Shaping a minibinder for a DeoR-family repressor

A methionine on a strand of the target, a DeoR-family transcription repressor from Pasteurellaceae, lies beneath the first helix of a 94-residue minibinder, in a hydrophobic patch ringed by charges. Every structure here is computed, and every binding outcome is inferred from those structures rather than measured.

Target: MNENFRHKKLLSILEAKQMLSTLEIMELLNVSPATARRDINKLSEQNKLRKVRNGVEAIHSCIVQVSEPTTITQLAEKTRIAKMASNLCRDDDSIIMTCGTTMQLLGQQLCGRNVQIITNSLPLANYLIEQHDDVVIMGGQYNKEKKVTLSLNQQKEFVYAANIMFTSGRSFTTDGLFKTDMIIANSEAQMSYKANKYVVLLDSSKLDAEVGMLFRDIRKIDLLITGKEADATVIKKLREQGLEIMLA

Starting binder: GREEIIEEALNLLYMLYFILARYAPEEARKIRIKIKRMVRRGDFSAKSFRELLDEFKKLSKEVEKKMSEKDREEAEELLRELEKAIKELEEEEQ

In silico complex, binder last:
């Protein structure tokens, strides 16, 4: 197995597991301790992983900065959703991404690809500006608690144009997408943008309850991506409304 | 199981739509309407999926000279994966 193949395999497994010990790397790649350390050092120098005590972690493990603690099961589902969402993006696309854990994971999937990423999330922007070529940070008043820029949108001369807008929320029903944070919801409603597709990313746990205020009518949502853990009866009801749904 | 094959086929249809709509938005939209109709009726037969596969194959061929090499290769892989899923669904229906 040549060096390039080892590095691709290591990074692929690390993305899924988030952390690997040096011993695990030796076993997975079938290499000596010296070779494992050399590979780790090269990838760390390339900023593709982070060295930690007795191992490595994914460079993208900044999820703690974005949201409340997330269980390993919730993280796995959100990661599958983000991976599937990233596969909808094509080279030269412009993509709007709002705040949240799933958006952070999507940004990690898109990082380094030939796409423009437009975001109001400072944690996502901070992650991307050192590692991604084309980042647009939406201007506005920074809210320290929410870690987002809030749209001022008092000047209607600038319109963000995107091929796809990705967003999340608190819950989803046959009426559409609900949000509970009215400061964020109001700011997002005032965003001056146009997008060819509006795609909602939500893990399956958010499909069972009507919580908060209706933010976007189901008829204005082009696609929902959720996990295969979703209740089949709920998915059937949503599809009967004409909603397109991918299960990750 | 049958349900997993159906969901995989739907995911592949949507991925094909996202690629091809970039090069032929109106023709791709016509196929998307048929997908929505299939889903609304709950008509997840292998025959229904094969009809959509054939339409995407035709569209992909029509726009192949406009497509980037990367997008063309991915569309071809997705078409092949969809055909494989449909064959599995046909076997389930026998």
């Amino acid at each position: 197995m040549n060096e390039n193949f080892r590095h691709k395999k290591l990074l692929s497994i690390l993305e899924a597991k988030q952390m690997l010990s040096t011993l695990e790397i030796m076993e997975l790649l079938n290499v000596s301790p010296a070779t494992a350390r050399r590979d780790i050092n090269k990838l760390s120098e390339q900023n593709k992983l982070r060295k930690v005590r007795n191992g490595v972690e994914a460079i993208h493990s900044c999820i703690v900065q974005v949201s409340e603690p997330t269980t390993i099961t919730q993280l796995a589902e959100k990661t599958r959703i983000a991976k599937m969402a990233s596969n909808l993006c094509r080279d030269d696309d412009s993509i709007i991404m709002t705040c949240g854990t799933t958006m952070q994971l999507l940004g990690q999937q898109l990082c380094g690809r030939n796409v423009q990423i437009i975001t109001n999330s400072l944690p996502l922007a901070n992650y991307l500006i050192e590692q991604h070529d084309d980042v647009v940070i939406m201007g506005g008043q920074y809210n320290k608690e929410k870690k987002v820029t809030l749209s001022l949108n008092q000047q209607k001369e600038f319109v963000y144009a995107a091929n796809i807008m990705f967003t999340s929320g608190r819950s989803f029903t046959t009426d559409g997408l609900f949000k509970t944070d009215m400061i964020i919801a109001n700011s997002e409603a005032q965003m001056s943008y146009k997008a060819n597709k509006y795609v909602v990313l939500l893990d399956s746990s958010k499909l069972d309850a009507e919580v908060g205020m209706l933010f976007r009518d189901i008829r204005k949502i082009d696609l929902l991506i959720t996990g295969k853990e979703a209740d089949a009866t709920v998915i059937k009801k949503l599809r009967e409304q004409g909603l397109e749904i991918m299960l990750a | 199981g049958r349900e997993e094959i159906i969901e995989e086929a739907l995911n592949l249809l949507y991925m094909l739509y996202f690629i091809l709509a970039r090069y032929a938005p109106e023709e791709a939209r016509k196929i998307r309407i048929k997908i929505k109709r299939m889903v609304r009726r709950g008509d997840f037969s292998a025959k229904s999926f094969r009809e959509l596969l054939d339409e995407f194959k035709k569209l992909s061929k029509e726009v192949e000279k406009k497509m980037s090499e990367k997008d063309r290769e991915e569309a071809e892989e997705l078409l092949r994966e969809l055909e494989k899923a449909i064959k599995e669904l046909e076997e389930e229906e026998q």

That methionine is the target's Met246. Each step makes replacements in the best binder so far, called the reference, and is judged against it.

What does asparagine in place of Val39 do? The variant is expected to be a much stronger binder and becomes the reference. Both side chains, on helix 2, rest against target Arg239, while binder Met15 loses touch with target Met246. A polar amide may suit this charged neighbourhood better, though the contacts do not explain the gain.

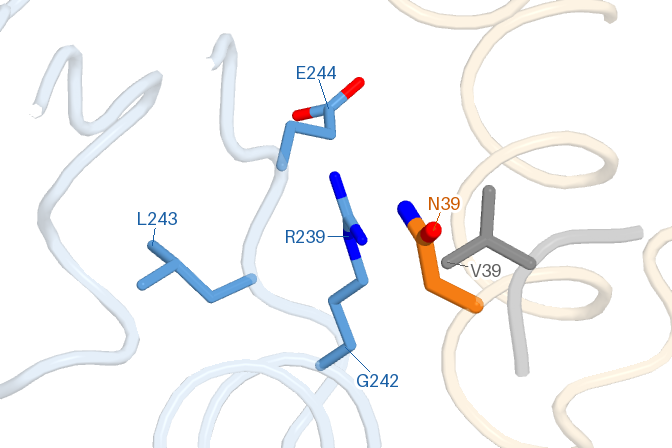
Asparagine (orange) in place of Val39 (gray), with target Arg239, Gly242, Leu243 and Glu244 in blue. Dashes in these pictures mark polar contacts in a single prediction; a bond that most other predictions lack is treated as absent in the text.

How does glutamate in place of Leu10 fare? A much weaker binder is expected. The helix 1 leucine only grazes target Arg239, yet the variant has no reliable bound arrangement. Perhaps leucine supports the binder's own packing in a way a charged group cannot.

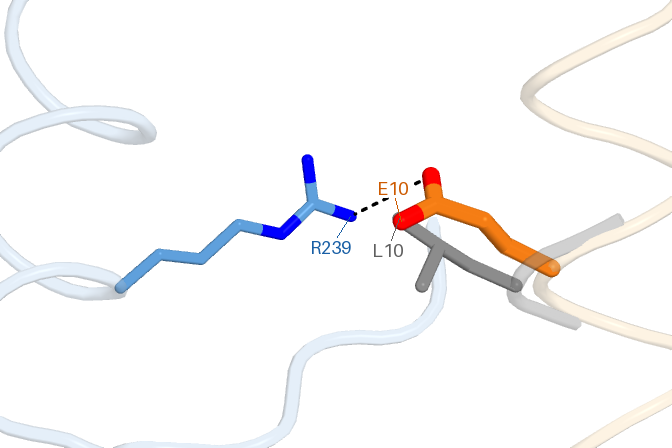
Glutamate in place of Leu10, with target Arg239.

What follows from arginine in place of Glu7 and alanine in place of Arg32? This pair is expected to give a far weaker binder, which cannot be placed confidently on the target. In the reference, Glu7 on helix 1 forms a salt bridge with target Arg239, and Arg32 on helix 2 bridges to target Asp222 and Glu244. Reversing one charge and removing the other probably spoils both pairings, though their shares cannot be separated.

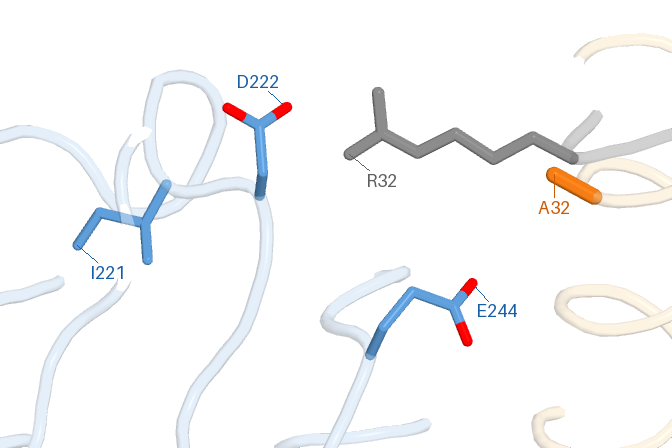
Alanine in place of Arg32, with target Ile221, Asp222 and Glu244.

What about isoleucine in place of Tyr14? The design is expected to be a weaker binder. From helix 1, tyrosine spreads over target Leu223, Glu244, Ile245 and Met246, whereas the smaller isoleucine reaches only Leu223 and Met246. New contacts from binder Met15 and Ile35 apparently do not compensate.

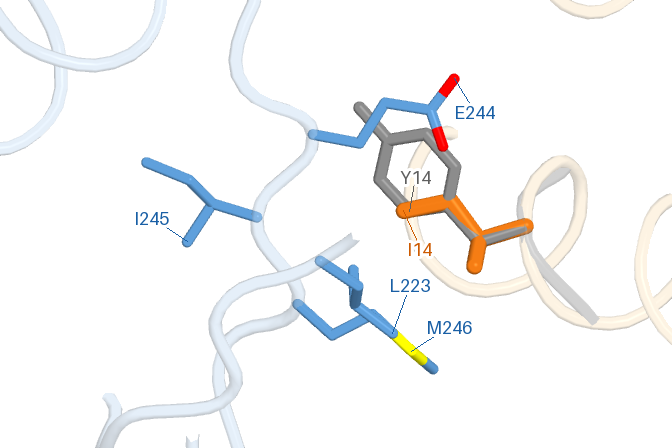
Isoleucine in place of Tyr14, with target Leu223, Glu244, Ile245 and Met246.

Does tyrosine in place of Phe18 matter? Predicted binding is about the same, so the reference stands. Either ring on helix 1 nestles among target Leu88, Ile164, Lys197 and Leu223. Contact with target Val199 goes, as does binder Tyr14's with target Ile245, but the site seems to accommodate the hydroxyl.

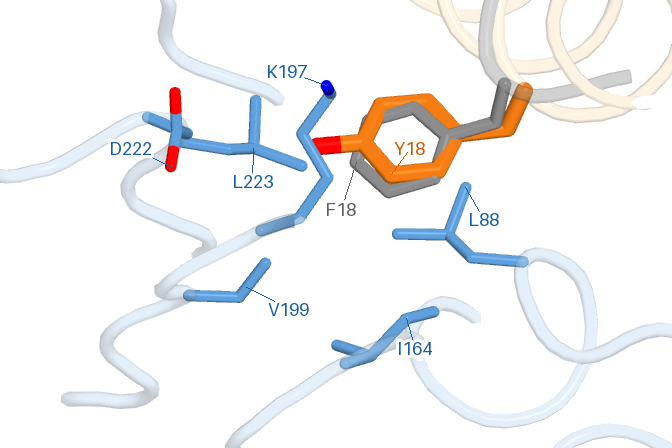
Tyrosine in place of Phe18, with target Leu88, Ile164, Lys197, Val199 and Leu223.

What comes of lysine in place of Glu73? No real change in binding is expected. Neither side chain on helix 4 touches the target steadily, which probably explains why the charge can be reversed.

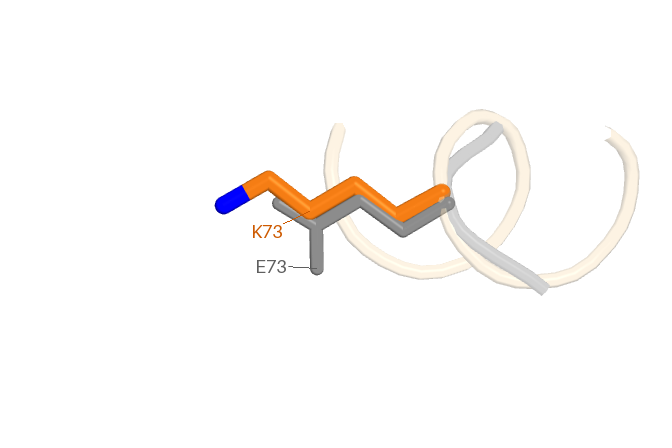
Lysine in place of Glu73, with no target residue near enough to draw.

How do phenylalanine in place of Tyr17 and aspartate in place of Glu74 compare? They are expected to yield a similar binder. The helix 1 ring loses its hydrogen bond to target Lys197 but still leans on it, and the shorter acid on helix 4 keeps its salt bridge to target Arg90. Binder Lys70 loses its bridge to target Asp91 and nears the like-charged Arg90, with no evident net cost.

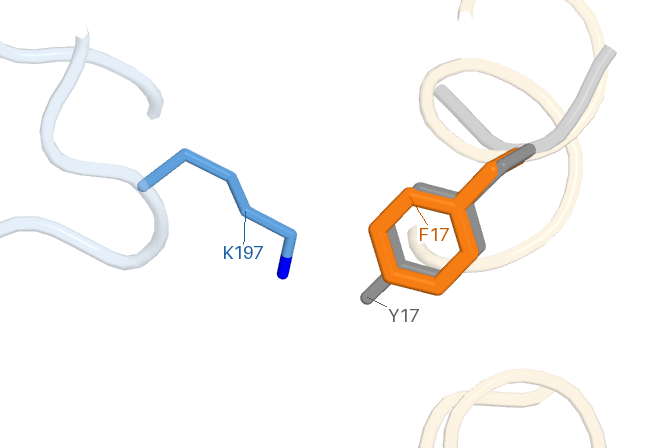
Phenylalanine in place of Tyr17, with target Lys197.

What happens with histidine in place of both Tyr14 and Arg32? The expectation is a much weaker binder. His14 keeps most of tyrosine's contacts and adds a hydrogen bond to target Glu244, but His32 scarcely reaches that residue and makes neither of arginine's salt bridges. Those lost bridges are a plausible cause, although this step isolates neither replacement.

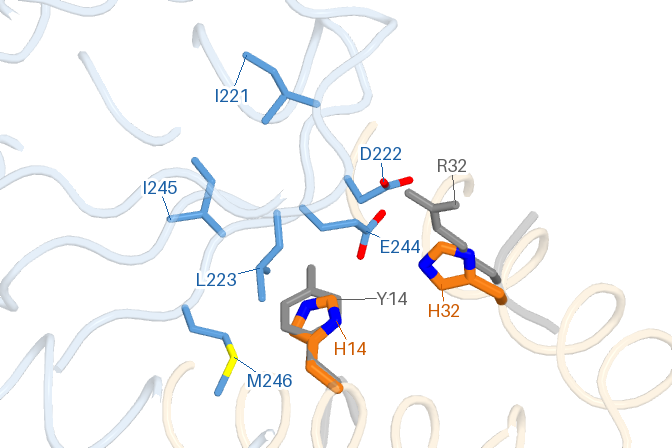
Histidines in place of Tyr14 and Arg32, with target Asp222, Leu223, Glu244 and Met246.

And valine in place of both Asn11 and Ile35? This variant is expected to be a far weaker binder, with no dependable position on the target. Asn11 on helix 1 touches target Met84 and Met246 and hydrogen-bonds to the backbone of Leu247, while Ile35 on helix 2 merely brushes target Glu244. Valine's side chain cannot make that hydrogen bond, which casts suspicion on position 11, but either replacement could contribute.

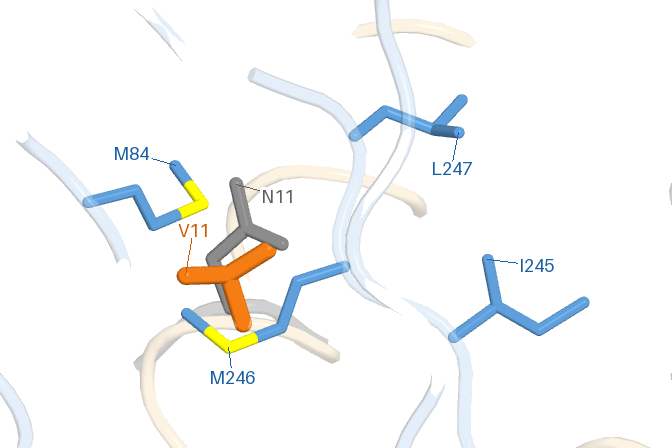
Valine in place of Asn11, overlaid on the reference pose, with target Met84, Met246 and Leu247.

What is the effect of glutamine in place of Arg32? A much weaker binder is predicted. Arginine bonds to the backbone of target Asp222 and pairs with both Asp222 and Glu244. With glutamine the binder sits differently, and the amide bonds to target Asn163 and the backbone of Ala161. This lone replacement suggests that arginine's charge and reach help hold the binder in position.

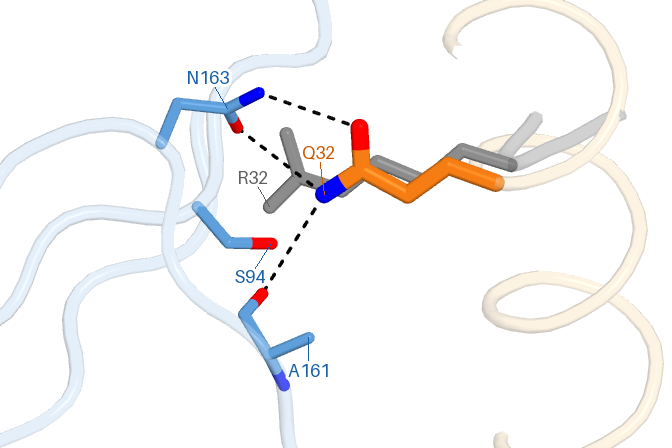
Glutamine in place of Arg32, with the reference overlaid on the variant's pose beside target Ser94, Ala161 and Asn163.

What results from isoleucine in place of Tyr14 together with tyrosine in place of Phe18? The combination is expected to be a stronger binder and becomes the reference. Ile14 touches target Leu223 and Met246, giving up Glu244 and Ile245, while Tyr18 keeps all of phenylalanine's partners except target Val199. Binder Met15 regains target Met246, as it does with Ile14 alone. Separately, one replacement is unfavorable and the other neutral. Sitting a helical turn apart, they may fit better together, though the contacts do not show why.

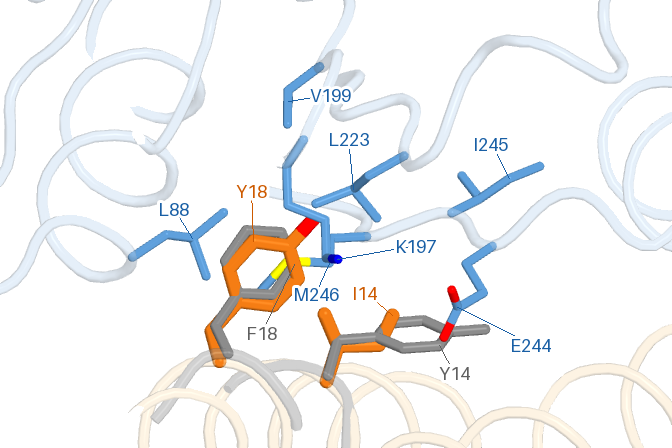
Isoleucine in place of Tyr14 and tyrosine in place of Phe18, with target Leu88, Lys197, Leu223 and Met246.

Where does methionine in place of Arg40 lead? Expected binding hardly moves. Arginine on helix 2 only skims target Arg239, Glu240 and Gly242, and methionine settles against Gly242, apparently too peripheral a contact to matter.

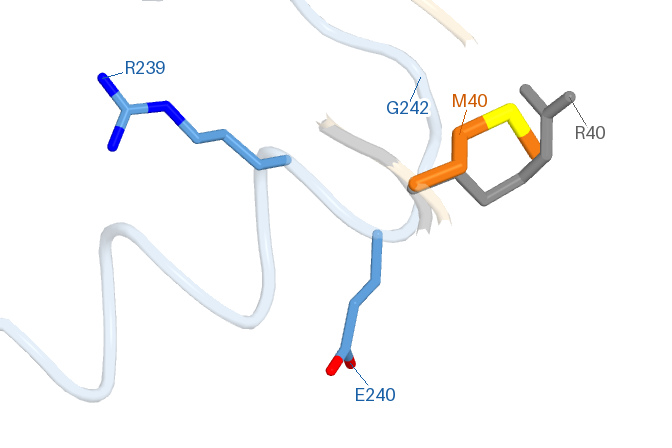
Methionine in place of Arg40, with target Arg239, Glu240 and Gly242.

How about glycine in place of Glu7? This step is expected to make a much weaker binder. The salt bridge to target Arg239 and the contact with Leu247 vanish, and binder Asn11 parts from target Met84. Binder Ile35 gains target Glu244, seemingly a poor exchange, and glycine may also loosen the helix.

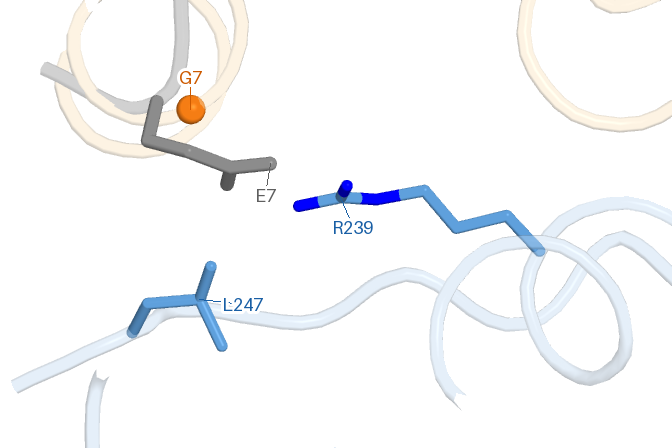
Glycine in place of Glu7, with target Arg239 and Leu247.

What does aspartate in place of Glu74 do alone? A comparable binder is expected, and the reference stays. The salt bridge to target Arg90 survives, suggesting that either acid has enough reach, although binder Arg22 now lies close to that positive charge.

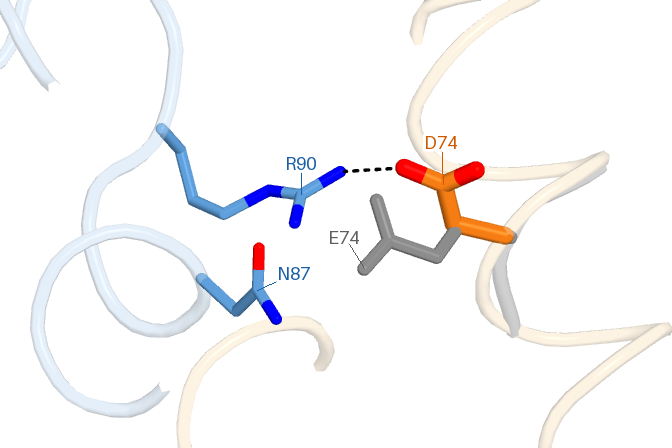
Aspartate in place of Glu74, with target Asn87 and Arg90.

The best design overall carries Ile14, Tyr18 and Asn39. It has a confidently modelled interface and is expected to be a much stronger binder than the start.

Final binder: GREEIIEEALNLLIMLYYILARYAPEEARKIRIKIKRMNRRGDFSAKSFRELLDEFKKLSKEVEKKMSEKDREEAEELLRELEKAIKELEEEEQ

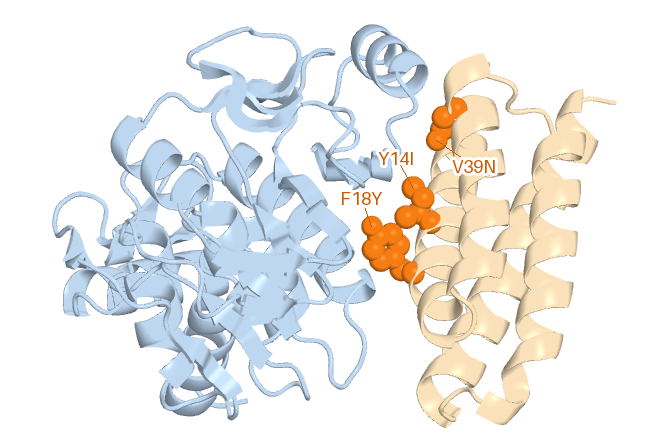
The final complex, with the target pale blue, the binder pale orange and the replaced side chains as orange spheres.

The predictions favor a binder that covers the target's hydrophobic patch and matches the charges around it. The clearest anchors are binder Glu7, facing target Arg239, and binder Arg32, facing target Asp222 and Glu244. Over target Leu88, Leu223 and Met246, they favor binder Ile14 paired with Tyr18. Asparagine is preferred to valine at binder position 39, and Asn11 probably merits keeping for its bond to the target backbone. Either acid serves at binder position 74, and positions 17, 40 and 73 tolerate the replacements tried. The predictions argue against removing either anchor's charge, placing glutamate at position 10, or using Ile14 beside Phe18.